The target is a VWFA domain-containing protein from Cyanophyceae.

Target sequence: MSDRLKSYDIAILLDRSGSMVIEDCPNSKSRWDYARENVEAVAARANKLDSDGITVVVFGSQVKVYENTTPAKIQDIYDQVEPIGNTATDAALQAILTPEWFQGRRVGTAKPMIIIVFTDGKPNDQDALEKVIVNAANSIEKDEDLGISFVQVGYDKGASDFLAHLDDELIGKAKFDIVDTKSMEELEEIGVIGLLNAALDD

Starting nanobody, numbered sequentially along the chain: EVKLVESGGGLVQPGGSLRLSCAASGSILRFNFMGWYRQTPGKQRDLVADIERNGNTIYGDSVKGRFTISRDNTKNTVYLQMNSLKPEDTAVYYCYGFGAGSKEYWGQGTQVTVSS

Folding the sequences together gives this model.
Amino acid sequence: MSDRLKSYDIAILLDRSGSMVIEDCPNSKSRWDYARENVEAVAARANKLDSDGITVVVFGSQVKVYENTTPAKIQDIYDQVEPIGNTATDAALQAILTPEWFQGRRVGTAKPMIIIVFTDGKPNDQDALEKVIVNAANSIEKDEDLGISFVQVGYDKGASDFLAHLDDELIGKAKFDIVDTKSMEELEEIGVIGLLNAALDD
Amino acid sequence: EVKLVESGGGLVQPGGSLRLSCAASGSILRFNFMGWYRQTPGKQRDLVADIERNGNTIYGDSVKGRFTISRDNTKNTVYLQMNSLKPEDTAVYYCYGFGAGSKEYWGQGTQVTVSS
Repeated sequence: MSDRLKSYDIAILLDRSGSMVIEDCPNSKSRWDYARENVEAVAARANKLDSDGITVVVFGSQVKVYENTTPAKIQDIYDQVEPIGNTATDAALQAILTPEWFQGRRVGTAKPMIIIVFTDGKPNDQDALEKVIVNAANSIEKDEDLGISFVQVGYDKGASDFLAHLDDELIGKAKFDIVDTKSMEELEEIGVIGLLNAALDD
Repeated sequence: EVKLVESGGGLVQPGGSLRLSCAASGSILRFNFMGWYRQTPGKQRDLVADIERNGNTIYGDSVKGRFTISRDNTKNTVYLQMNSLKPEDTAVYYCYGFGAGSKEYWGQGTQVTVSS
């Protein structure tokens, strides 16, 4: 099972919105620091699988893509980035779900992808995010081409309600069920390897 | 700073067993994962086994079915049960932990020698 992960590109979408400073995560960590711990663990696992590192997309009001991110580079990102701004989750996904990637999947030149989204709030534009996800699900050829796991950090009910709504709406609109959601409690139970495997097998 | 101290290494005949222990000077719950690497002279350290905070395990291909990793959070200790030992298992075995800030923790190593 872990050997299949070597054939996938792994991307993390990291919410940098202002509310990420809230310290309501396990061990009194901020949402930002809680996400960091998990991002570091994913990057460390990816390095041991001989991948070139992972893609990290930091998103708030603007989107910044960090390619080939190793555990050491996570430190640099956290030194340079502070939680501020809005939540442009749709733009973050569009930054890596490119026409070039979809074409590469069709012809076999791009690897399938696992995307893990760490977010504490509703996106700025919920309809735009749903459209991006539905379009992606309808543009891939096989379920295993793409998996997107949303991990909600914190306990914002609006975010919880949106993620539940997102799951429900995709059932009737998309060729494939590519979205999974996890609470912090679920992530603690299954661990980072469990999170990656769940995204891989959904 | 948390320290990792290995014990249980030694000389054993082929087919024998050893149990390695790695005692931490603090809570092992601070590590996302802990485990064991081994190194023979002139080679890189190879993954033997690791175990996540939640109990999930990974094993190197050459030890699957023969070695078992476990953890005891109350004793802050990780164990490696090594059964059906072969001469090629001869190496220095290092305890390893990975934690916040991408910090890596290594023990000083314990020698395991499998020889007639």

All structures and outcomes described here come from computational models of the complex, not from measurement.

The first step, G99A, adds a methyl group to a CDR3 glycine that only grazes the target's E40. The predicted effect is neutral, and the starting design remains the current lead. A99 makes no lasting contact. Nearby, the binder's A100 settles against the target's E37, while its R53 loses a salt bridge to that glutamate.

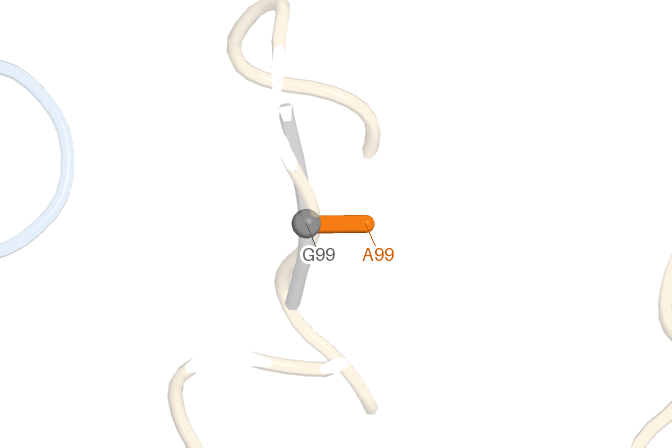
G99A, with no target residue near enough to draw; close-ups show the old side chain in gray, the new one in orange and target residues in blue. The close-ups each come from a single predicted structure, whose polar contacts are dashed; the discussion ignores those that don't recur across predictions.

G101Y replaces a CDR3 glycine whose backbone hydrogen-bonds to the target's E40. The substitution is computed to be strongly unfavorable and is dropped. No reliable binding mode emerges, possibly because the loop needs glycine's small size or flexibility to approach E40.

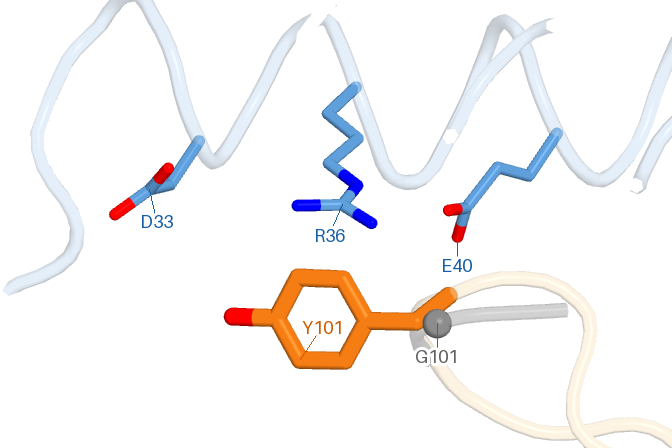
G101Y laid onto the earlier design's pose, with target residues D33, R36 and E40.

The next step combines F33Q, R53A and F98Y. On the target, F33 of CDR1 lies against A44, R45 and K48, R53 of CDR2 pairs with E37, and F98 of CDR3 covers E40 and A44. The set is expected to reduce affinity sharply and is discarded. The complex cannot be placed with confidence. Losing both an aromatic contact and a salt bridge could explain this, but the individual effects cannot be separated.

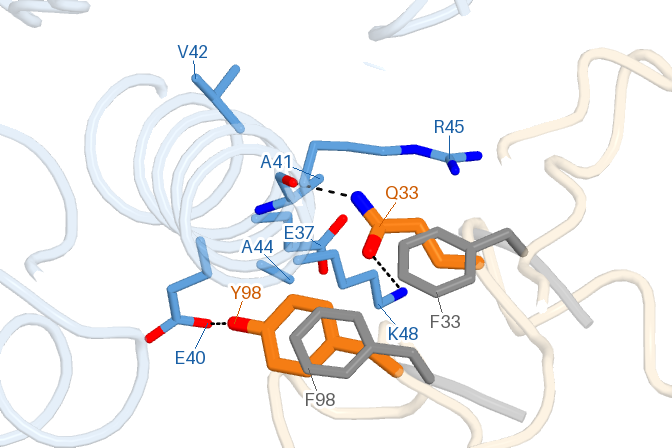
F33Q and F98Y near target residues E40, A44, R45 and K48.

N54H alters a CDR2 asparagine that hydrogen-bonds to the target backbone at E189 and I190. Its predicted effect is negative, so asparagine stays. The pose becomes uncertain, and a plausible reading is that an imidazole ring is too bulky so close to the target's main chain.

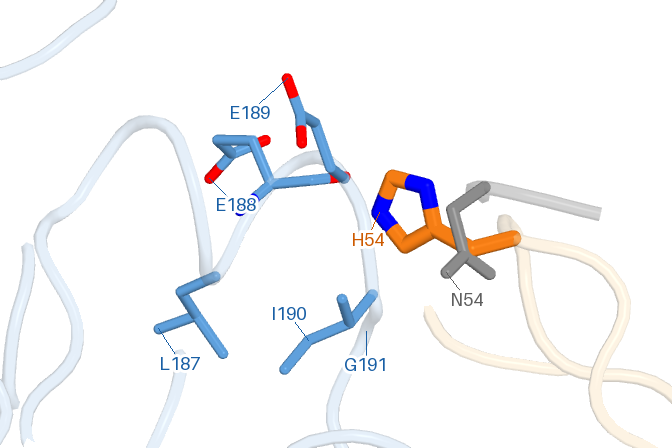
N54H beside target residues E189, I190 and G191.

N32F and I58L are then made together. N32 in CDR1 rests on the target's A41, and I58 in CDR2 on its R45 and I193. The pair is computed to be favorable and becomes the current lead. F32 spreads across the target's E37, N38 and A41, whereas L58 retains only R45. The binder's A100 again meets E37 as R53 lets go of it. Broader coverage of the helix by the phenyl ring may account for the gain, although neither substitution is tested alone.

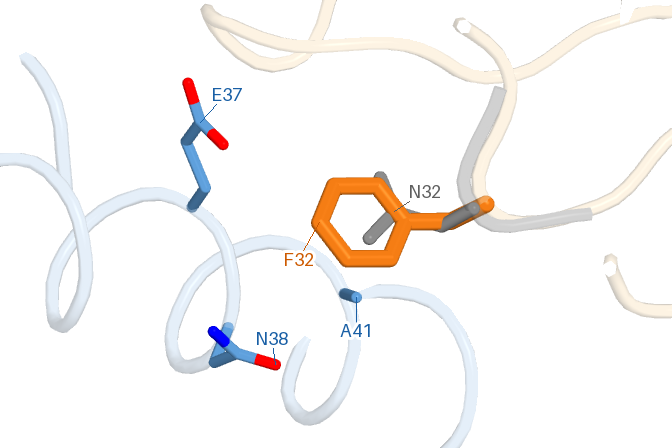
N32F with target residues E37, N38 and A41.

F98I exchanges the CDR3 ring lying over the target's E40 and A44 for a branched aliphatic side chain. This is expected to enhance affinity and is carried forward. I98 touches only A44, and the binder's F32 extends to E40. Meanwhile the binder's E52 loses its salt bridge to the target's R45, and A100 leaves E37. These contacts offer no clear explanation for the gain.

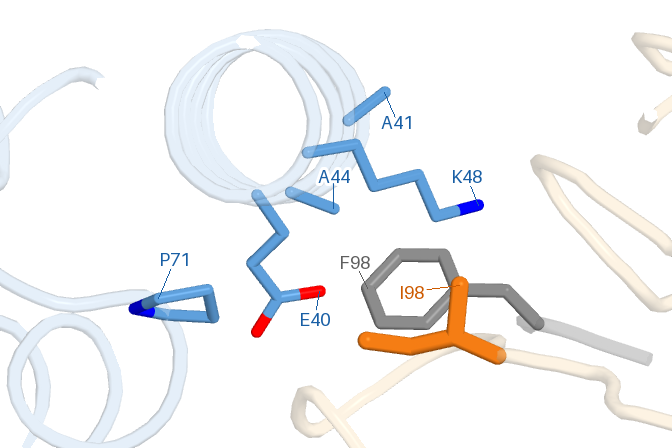
F98I among target residues E40, A41 and A44.

F33M, E52W and G101V follow as one step. The binder's F33 now contacts A41, A44, R45 and V192 of the target. E52 in CDR2 lies against G191 and V192 and hydrogen-bonds to the backbone of V192 and I193, while G101 retains its backbone bond to E40. The predicted effect is strongly negative, and the current lead stands. No dependable pose is found. Tryptophan probably cannot reproduce the carboxylate's backbone bonds, and valine may crowd position 101 as tyrosine seemed to, but any of the substitutions could be responsible.

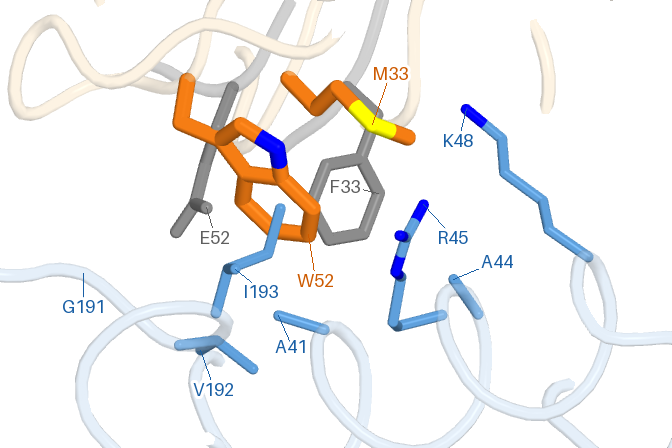
E52W and F33M near target residues A41, R45, G191, V192 and I193.

Another step joins N54G, I98Y and G99A. N54 still bonds to the target backbone at E189 and I190, I98 touches A44, and G99 has no stable partner. Computed to be favorable, this combination becomes the current lead. The pose shifts: G54 merely brushes E189 and I190, A99 stays free, and Y98 lies on the target's A41 and A44 while hydrogen-bonding to the E40 backbone. The binder's F32 gives up E40 for N38 and V192, F33 trades A44 for I193, and N56 loses its bond to the I190 backbone. Glycine may let CDR2 settle differently while tyrosine adds a polar anchor, though the credit is not resolved here.

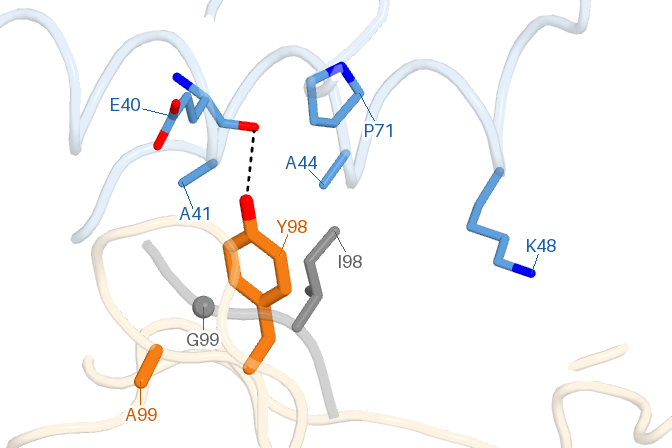
I98Y and G99A with target residues E40, A41 and A44.

M34I concerns a CDR1 residue with no sustained target contact. The predicted effect is positive, and the substitution is retained. I34 does not engage the target either, so contacts cannot explain the result. This position usually faces the nanobody core, where isoleucine might steady the loop carrying F32 and F33.

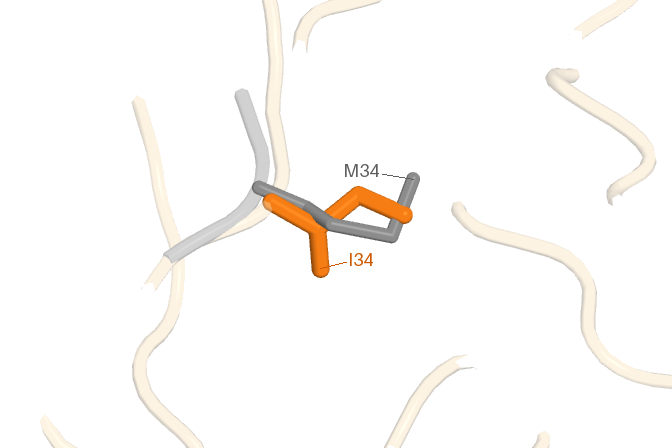
M34I, with no target residue close enough to be drawn.

F32Y is next paired with N56H. F32 covers the target's E37, N38, A41 and V192, and N56 in CDR2 rests on its I193. Affinity is expected to stay about the same, and neither substitution is kept. Y32 holds only A41 and V192, while H56 lies against the target's N197 and hydrogen-bonds to D201. The binder's F33 and framework Y37 gain packing on K48, and E52 bonds to N197, but F33 leaves A41 and V192 and E52 leaves G191. Gains and losses appear to cancel.

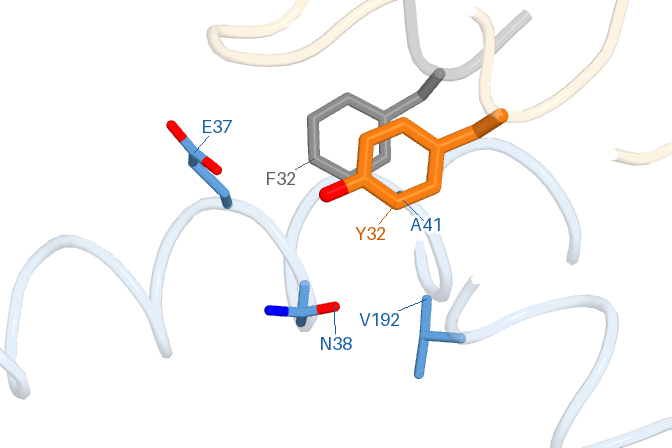
F32Y with target residues E37, N38, A41 and V192.

R53Y replaces the CDR2 arginine, which by now forms a salt bridge with the target's E188. The change is computed to be highly unfavorable and is rejected. Y53 lies on E188 and G191 and hydrogen-bonds to the L187 backbone. Elsewhere, the binder's S102 bonds to E40, and its D61 comes close to the like-charged D3 of the target. A neutral ring probably cannot replace the charge pairing on this acidic patch, and the repulsion may add to the cost.

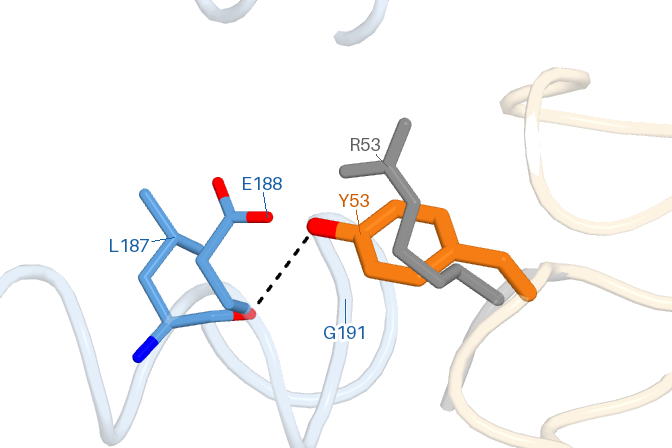
R53Y beside target residues L187, E188 and G191.

F32N, F33A and D50I are applied together. The two CDR1 rings jointly cover the target's E37, N38, A41, R45, V192 and I193, and D50 in CDR2 forms a salt bridge with R45. A large reduction in affinity is expected, so the current lead is unchanged. The model yields no trustworthy pose, which is consistent with removing much of the nonpolar contact and a charge partner at once.

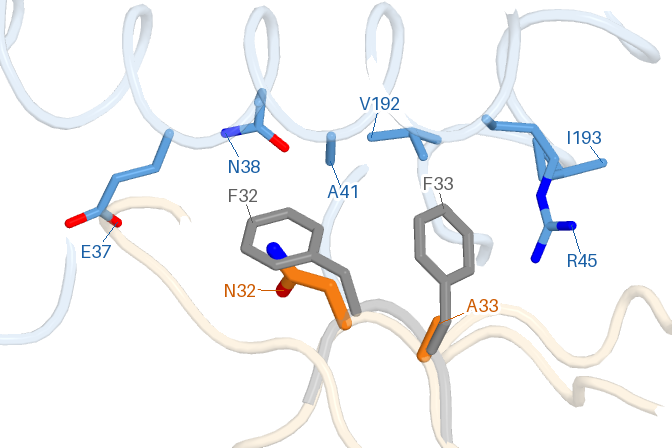
F32N and F33A laid onto the earlier design's pose, near target residues N38, A41, R45, V192 and I193.

R53K, G54D and Y98R make up the following step. R53 pairs with the target's E188, G54 skims E189 through G191, and Y98 bonds to the E40 backbone while covering A41 and A44. The predicted effect is markedly negative, and the set is abandoned. The binding mode is left undefined. Aspartate may be repelled by the target's nearby glutamates, and arginine may suit an alanine patch poorly, but no single cause is established.

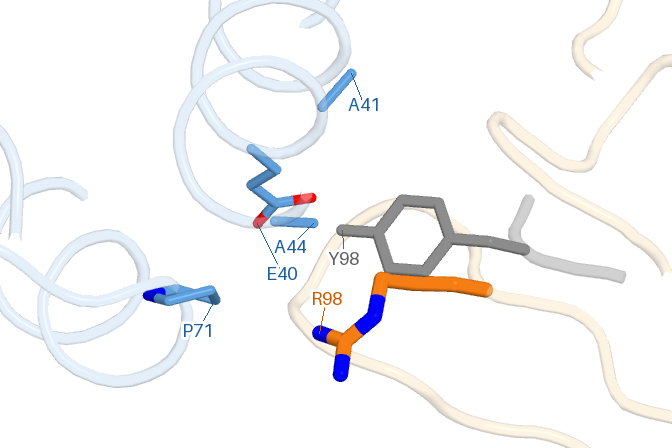
Y98R near target residues E40, A41 and A44.

G54N restores the original asparagine where glycine lightly touches the target's E189, I190 and G191. On its own, this reversion is computed to be strongly unfavorable, and glycine is kept. N54 rests on I190 and bonds to its backbone. The binder's E52 regains its salt bridge to R45 but loses a bond to the G194 backbone, F32 leaves N38, L58 reaches the target's S2, and Y37 exchanges its hydrogen bond to K48 for simple packing. Accommodating the larger side chain seems to disturb the wider interface, which supports a contribution from N54G to the earlier gain.

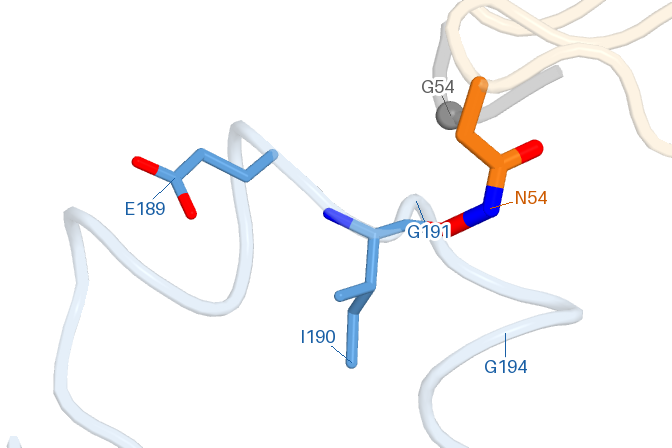
G54N with target residues E189, I190, G191 and G194.

F32Y is also tried with G54A, altering the ring over the target's E37, N38, A41 and V192 and the glycine beside E189 to G191. The predicted effect is negligible, and the current lead is retained. Y32 again keeps only A41 and V192, while A54 sits on I190 and forms a main-chain hydrogen bond with it. The binder's F33 moves from A41 and V192 to A44 and K48, and Y37 packs against K48 in place of bonding to it. A methyl group apparently fits at position 54, at least alongside Y32.

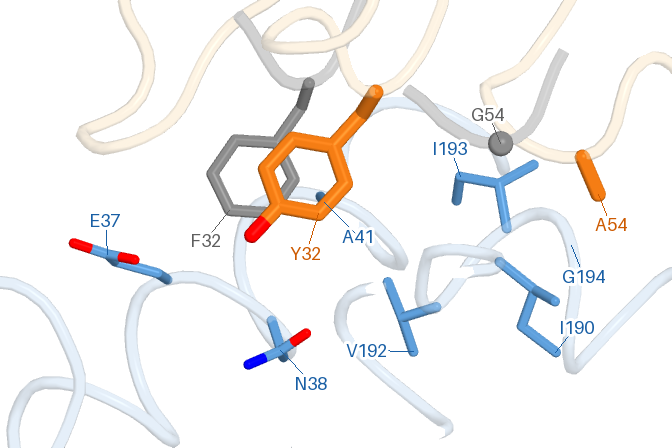
F32Y and G54A with target residues E37, N38, A41, I190 and V192.

F32W, F33R and E52L change both CDR1 rings, which span the target from E37 to R45 and reach V192 and I193, and the glutamate that bonds to the backbone of V192, I193 and G194. Together they are expected to reduce affinity greatly and are not adopted. No convincing pose results. Leucine's side chain cannot accept hydrogen bonds, arginine would face the target's R45, and tryptophan may be too large, but these remain untested as separate causes.

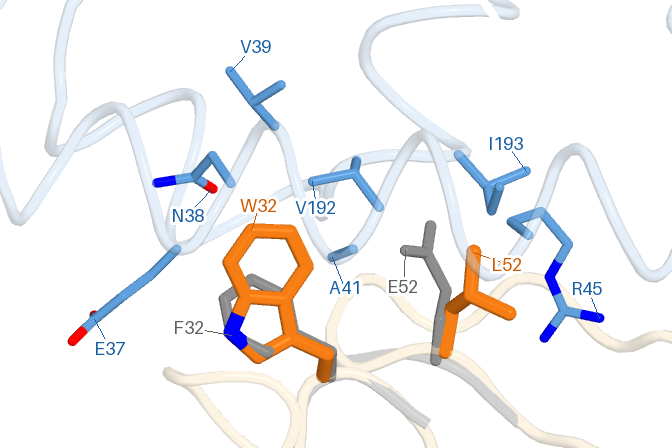
F32W and E52L laid onto the earlier design's pose, near target residues N38, A41, V192 and I193.

The best design overall is the one reached with M34I, carrying N32F, M34I, N54G, I58L, F98Y and G99A. Its interface is modelled with confidence, and it is computed to be far more favorable than the start.

Final sequence: EVKLVESGGGLVQPGGSLRLSCAASGSILRFFFIGWYRQTPGKQRDLVADIERGGNTLYGDSVKGRFTISRDNTKNTVYLQMNSLKPEDTAVYYCYGYAAGSKEYWGQGTQVTVSS

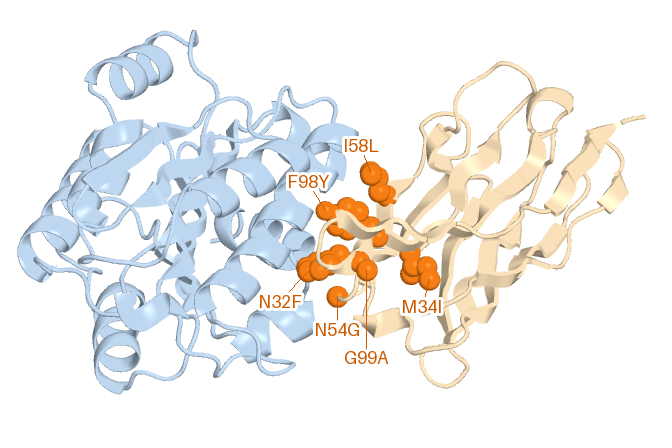
The final complex, with the target in pale blue, the binder in pale orange and side chains that differ from the start as orange spheres.

For this target, the predictions favor aromatic side chains at binder positions 32, 33 and 98, covering the helical surface around A41 and A44 and the neighboring V192 and I193. Around these, the preferred design has D50 paired with the target's R45, R53 with E188 and framework K64 with D3. Its E52 bonds to the target backbone from V192 to G194, and its Y37 to K48. Position 54 is best kept very small, position 101 as glycine, and position 34 as isoleucine. The predictions disfavor larger residues at 54 even when they add a hydrogen bond, tyrosine at 53 or 101, and combinations that strip away the F33 ring together with a charged CDR2 anchor.